The target was a phage head-tail connector protein from Bacillota.

Target sequence: MLEDIKILLGIRDDKEDNILRIYIRKAITAIRYYLNNDKFTDEYIKDNFQDAIIELVSTAYRNKDNKNIKAYTEGKQSITYKDNTNFTITEDVANLLPMPYGRFF

Starting minibinder sequence: NSSSSSAVSAEARRWLKRLLRGQLRAGDLDVLRAFQQLRRFLREQGVDDYREALRIFREVLAEARAEMAALEAQ

All structures and binding effects were predicted by computation, and none was measured experimentally.

## Trial 1

The binder's aspartate 30 was changed to glutamate and its arginine 33 to valine. Asp30, in a loop, formed a salt bridge with target Arg62, while Arg33, in helix 2, placed a like charge near that residue. The variant was predicted to bind far worse, and the starting design remained the parent sequence. No reliable complex emerged. The longer acid may have spoiled the salt bridge, or valine may have weakened the helix.

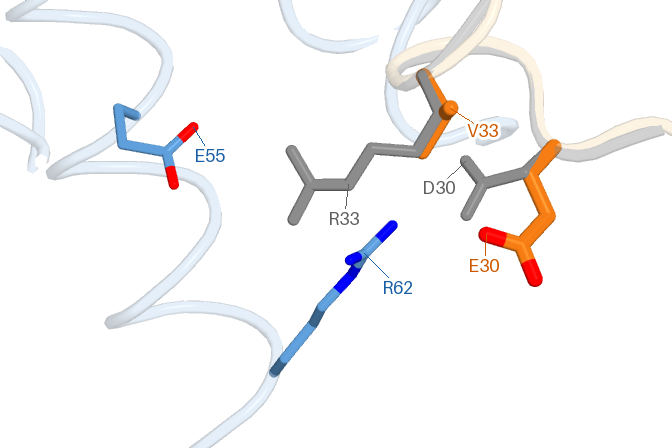
Aspartate 30 to glutamate and arginine 33 to valine, overlaid on the parent pose near target Glu55 and Arg62, with old side chains gray, new ones orange and target residues blue. Dashes in these pictures mark polar contacts in a single prediction; the text counts only contacts that most of the models share.

## Trial 2

Tyrosine 50, in binder helix 3, was changed to alanine. The tyrosine had hydrogen-bonded to target Asp4 and rested against Gln50 and Ile54 of the target. Predicted affinity decreased sharply, and the replacement was dropped. The binder could no longer be placed with confidence, suggesting that the large ring was an anchor that a methyl group could not replace.

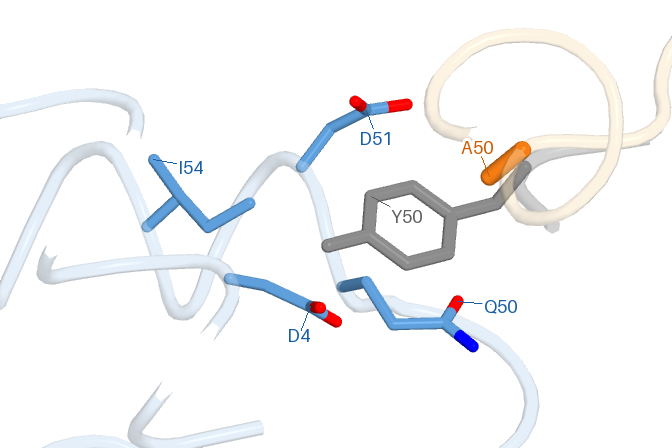
Tyrosine 50 to alanine, overlaid on the parent pose beside target Asp4, Gln50, Asp51 and Ile54.

## Trial 3

Methionine 68, a binder helix 3 residue with no lasting target contact, was changed to histidine. The variant came out ahead in the prediction and became the parent sequence. His68 did not engage the target consistently either, so the contacts did not explain the gain.

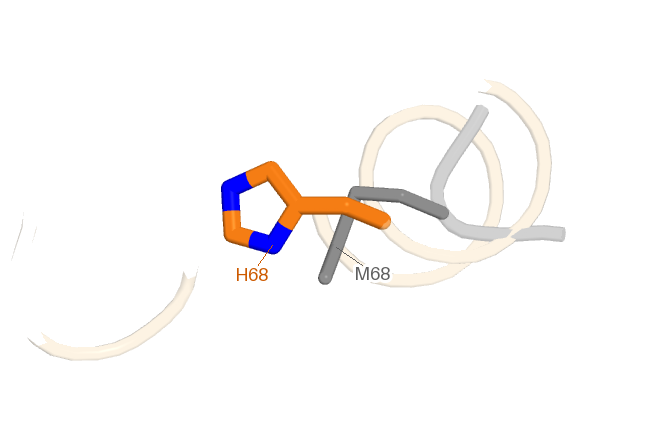
Methionine 68 to histidine, with no target residue close enough to draw.

## Trial 4

In binder helix 2, phenylalanine 35, which lay against target Leu8, was changed to histidine. This replacement was predicted to diminish binding greatly and was not kept. The bound arrangement became uncertain, probably because a smaller, polar ring was a poor partner for leucine's hydrocarbon side chain.

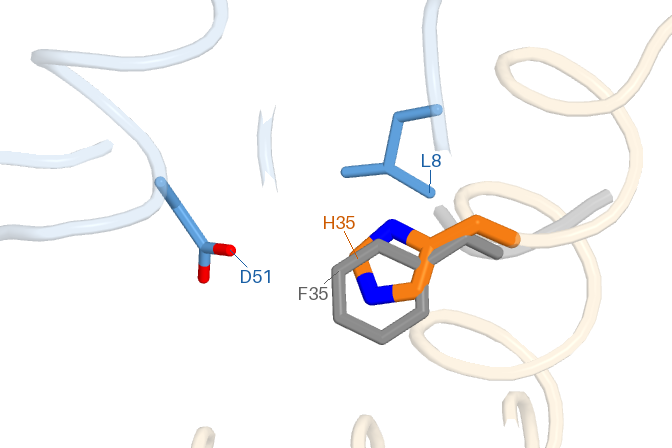
Phenylalanine 35 to histidine, with target Leu8 and Asp51.

## Trial 5

Alanine 34, in binder helix 2, was changed to aspartate, and aspartate 48, in a loop, to asparagine. Neither had touched the target consistently. The variant was a much poorer predicted binder and was discarded. It had no well-defined pose, and the parent's contacts offered no explanation, although aspartate's low helix propensity may have contributed.

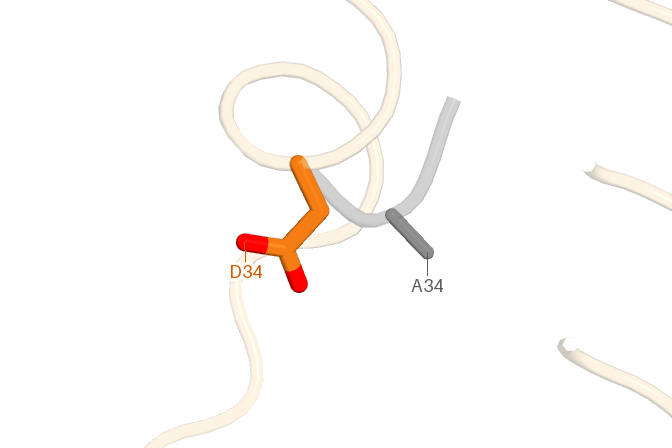
Alanine 34 to aspartate, with no target residue in drawing range.

## Trial 6

This trial changed the binder's glutamine 23 to arginine and glutamine 36 to histidine. Gln23, in helix 1, had no regular target partner, whereas Gln36, in helix 2, hydrogen-bonded to target Glu55. The pair came out far behind in the prediction and was not adopted. With no dependable complex to inspect, the loss could not be assigned to either replacement.

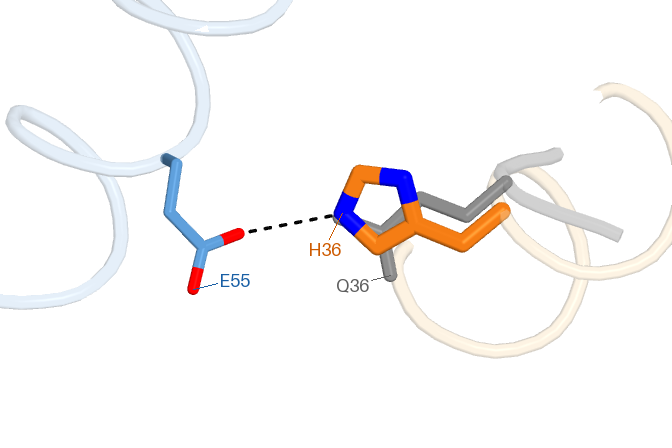
Glutamine 36 to histidine, beside target Glu55.

## Trial 7

Valine 31, which touched target Leu8 from the start of binder helix 2, was changed to proline. The variant was predicted to bind worse, leaving the parent sequence in place. Pro31 still met Leu8, and binder Arg58 gained a salt bridge with target Asp4, so the contacts did not account for the decline.

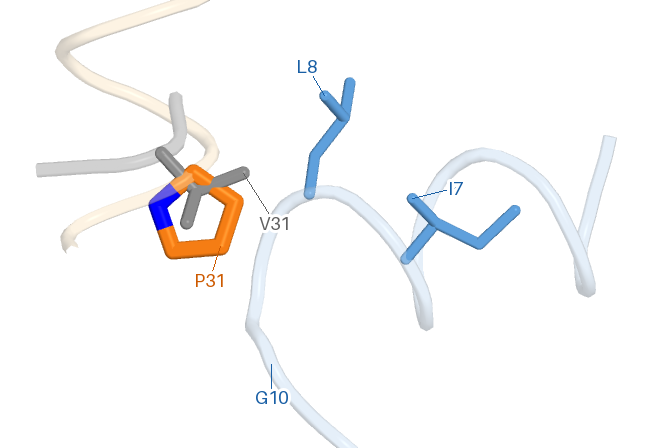
Valine 31 to proline, near target Ile7, Leu8 and Gly10.

## Trial 8

The binder's arginine 39 was changed to valine and its arginine 51 to isoleucine. Arg39, in helix 2, formed a salt bridge with target Asp51. Arg51, in helix 3, had paired with target Asp4 in the starting design but had no stable partner in the current parent. Predicted affinity decreased greatly, and both replacements were dropped. No credible pose remained, perhaps because a charge pair was removed or because β-branched side chains strained the helices.

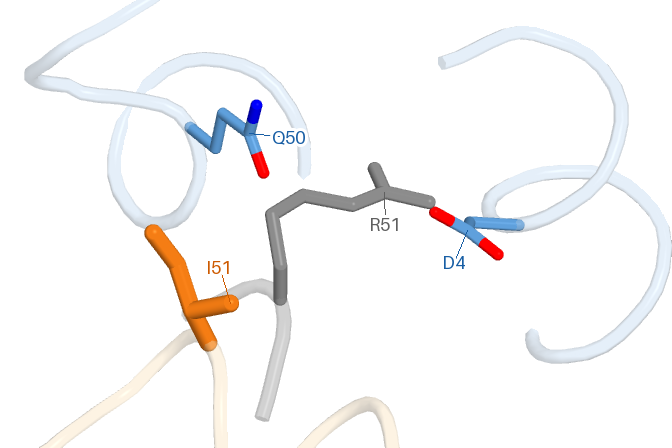
Arginine 51 to isoleucine, with target Asp4 and Gln50.

## Trial 9

Phenylalanine 35 to tryptophan was combined with glutamine 36 to histidine in binder helix 2, where the original residues contacted target Leu8 and Glu55, respectively. The combination was predicted to bind much worse and was set aside. Trp35 still touched Leu8 and His36 hydrogen-bonded to Glu55, but binder Leu32 lost its packing against Leu8. The bulkier ring may have crowded it away, although that replacement was not tested alone.

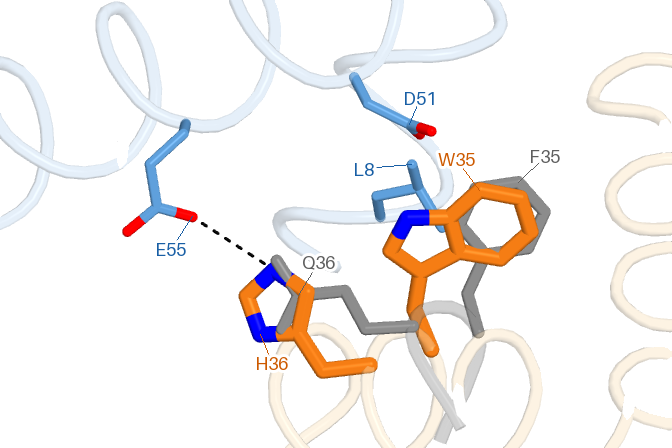
Phenylalanine 35 to tryptophan and glutamine 36 to histidine, with target Leu8, Asp51 and Glu55.

## Trial 10

In binder helix 3, tyrosine 50 was changed to leucine and phenylalanine 57 to isoleucine. Tyr50 had engaged target Asp4, Gln50 and Ile54, and Phe57 had leaned on target Leu8. The variant fell far behind in the prediction and was rejected. Its position on the target was unresolved. As with alanine in trial 2, smaller aliphatic groups probably could not cover the surface that an aromatic ring had.

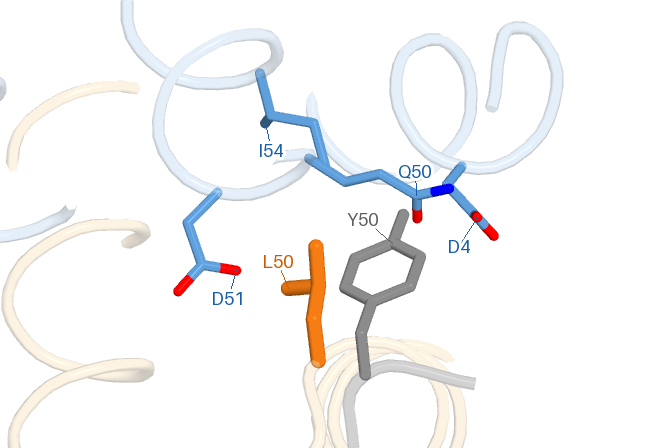
Tyrosine 50 to leucine, among target Asp4, Gln50, Asp51 and Ile54.

## Trial 11

The binder's valine 31, in contact with target Leu8, was changed to leucine, and its arginine 51, without a stable target partner, to tryptophan. Together they were predicted to diminish binding severely, and neither was retained. Leu31 stayed against Leu8, but Trp51 only grazed target Asp4 and Gln50, and binder Arg58 lost its packing against target Ile7. The added bulk may have disturbed the fit while burying little new surface.

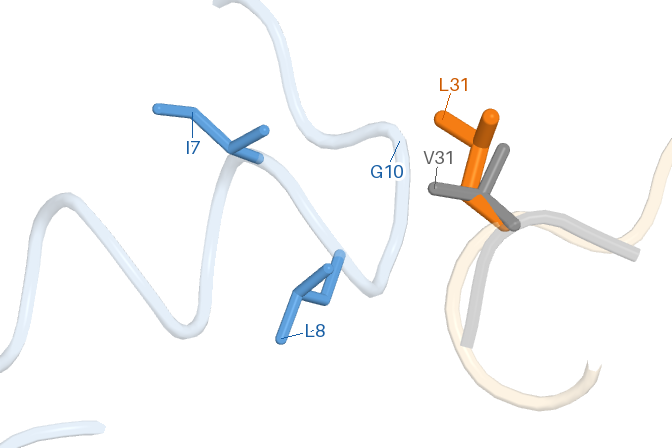
Valine 31 to leucine, near target Ile7, Leu8 and Gly10.

## Trial 12

Leucine 32, in binder helix 2, was changed to isoleucine. Leu32 had both packed against target Leu8 and formed a backbone-to-backbone hydrogen bond with it. Predicted affinity decreased steeply, so leucine stayed. Ile32 touched target Leu8, Leu9, Ile54 and Ser58, and binder Leu54 also reached Leu8, but the backbone bond was gone. Branching nearer the main chain may have displaced that bond, at a cost the broader packing did not repay.

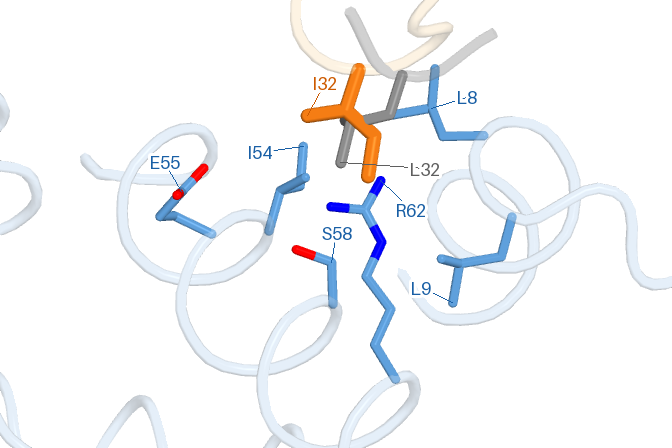
Leucine 32 to isoleucine, with target Leu8, Leu9, Ile54, Glu55, Ser58 and Arg62.

## Trial 13

Valine 31 to proline was paired with glutamine 36 to histidine, at binder positions that contacted target Leu8 and Glu55, respectively. The variant was predicted to bind better and became the parent sequence.

Pro31 kept the Leu8 contact and His36 the hydrogen bond to Glu55, but the binder shifted. Its Leu32 now reached target Ser58 and Arg62, and its Tyr50 settled against target Asp51 while giving up the hydrogen bond to target Asp4. Binder Arg39 and Arg43 lost their salt bridges with Asp51. Since proline alone had been unfavorable, histidine made the difference in this background, possibly because the two together supported a pose with better packing.

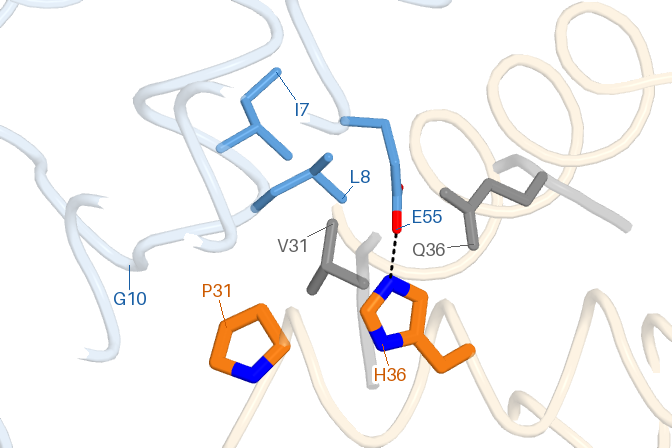
Valine 31 to proline and glutamine 36 to histidine, with target Ile7, Leu8, Gly10 and Glu55.

## Trial 14

Glutamate 52 was changed to serine and histidine 68 to phenylalanine, both in binder helix 3 and without persistent target contacts. The result was a far poorer predicted binder and was not carried forward. Neither new residue engaged the target steadily, yet binder Tyr50 lost the hydrogen bond to target Glu55 and the packing against target Glu55 and Leu96 that it had in the parent. An indirect effect on how helix 3 sat was plausible.

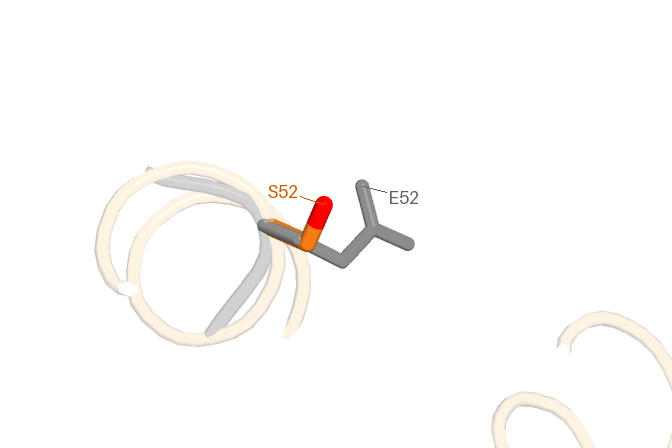
Glutamate 52 to serine, with the parent binder overlaid on the variant's pose and no target residue near enough to draw.

## Trial 15

In binder helix 1, serine 6 was changed to arginine and arginine 18 to aspartate. Neither original residue had a regular target partner. Predicted affinity increased, and both replacements entered the parent sequence. The new residues likewise made no lasting contact, leaving the gain unexplained and attributable only to the pair.

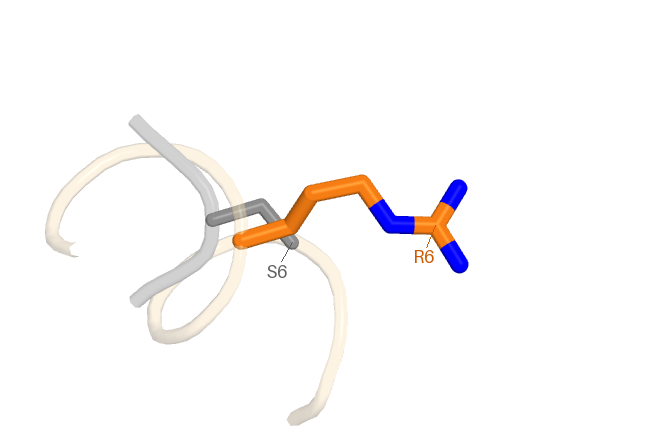
Serine 6 to arginine, with no target residue in drawing range.

## Trial 16

Lysine 17, another binder helix 1 residue without sustained target contact, was changed to leucine. The variant came out about level in the prediction, and the parent sequence was retained. Leu17 found no stable target partner either, consistent with a position that mattered little to the interface.

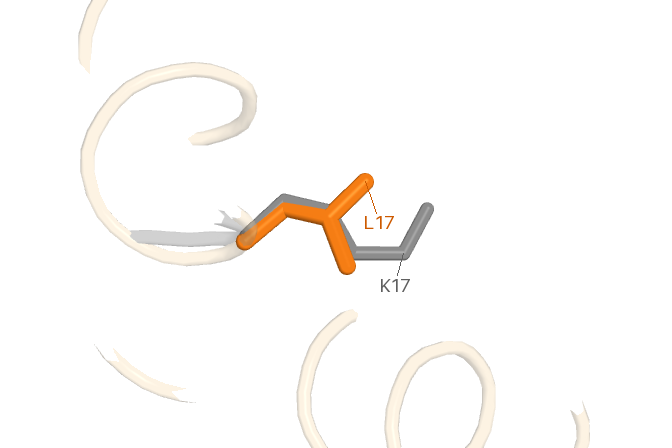
Lysine 17 to leucine, with no target residue close enough to show.

## Trial 17

Serine 4 was changed to asparagine and alanine 12 to glycine, at binder helix 1 positions lacking regular target contacts. Predicted affinity was essentially unchanged, and the replacements were not kept. The new residues formed no lasting contacts, and any flexibility added by glycine appeared to have little effect on the interface.

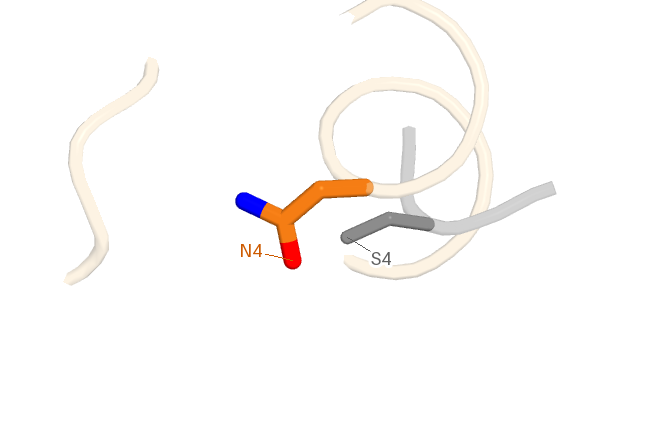
Serine 4 to asparagine, with no target residue near enough to draw.

## Trial 18

The binder's proline 31 was changed to asparagine and its histidine 36 to lysine. Pro31 had rested on target Leu8, while His36 had both hydrogen-bonded to and packed against target Glu55. The variant came out behind in the prediction and was dropped.

Asn31 still touched Leu8 and added a hydrogen bond to the backbone of target Ile7, and Lys36 formed a salt bridge with Glu55. Binder Arg39 and Arg43 paired again with target Asp51, and binder Tyr50 regained its bond to target Asp4. However, Tyr50 lost its packing against Asp51 and its bond to Glu55, and binder Leu32 left target Ser58. This partial return to the earlier contacts suggested that the extra polar interactions were worth less than the fit they displaced.

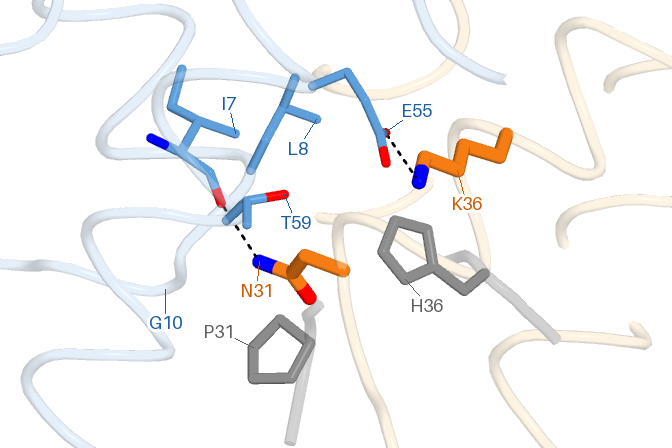
Proline 31 to asparagine and histidine 36 to lysine, with target Ile7, Leu8, Gly10, Glu55 and Thr59.

## Final design

The best design was the one from trial 15, which was predicted to bind far better than the starting design and had a confidently modelled interface. It carried serine 6 to arginine, arginine 18 to aspartate, valine 31 to proline, glutamine 36 to histidine and methionine 68 to histidine.

Final sequence: NSSSSRAVSAEARRWLKDLLRGQLRAGDLDPLRAFHQLRRFLREQGVDDYREALRIFREVLAEARAEHAALEAQ

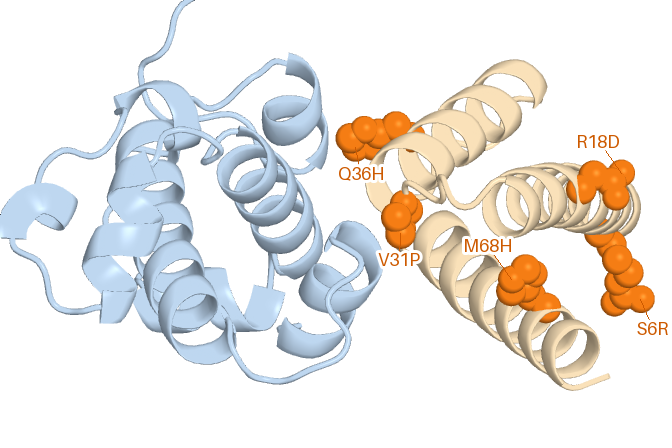
The final complex, with the target pale blue, the binder pale orange and side chains that differ from the start as orange spheres.

The predictions favored a hydrophobic cluster around target Leu8, formed by binder Pro31, Leu32, Phe35, Leu54 and Phe57. Position 32 did best with leucine and its backbone hydrogen bond, and position 35 with a nonpolar ring of moderate size. Binder Tyr50 supplied another anchor, lying against target Asp51, Ile54, Glu55 and Leu96 and hydrogen-bonding to Glu55. Binder His36, favored alongside Pro31, engaged the same glutamate. Complementary charges completed the interface, with binder Asp30, Arg51 and Arg58 pairing with target Arg62, Asp51 and Asp4, respectively.

The predictions disfavored removing the ring at binder position 50, placing histidine at 35 and introducing isoleucine at 32. Tryptophan at 35 or 51 and replacements of Asp30, Arg39 or Phe57 also fared poorly, although each was tested only in a pair. More salt bridges or broader contact did not ensure higher predicted affinity, and positions outside the interface were not always safe to change.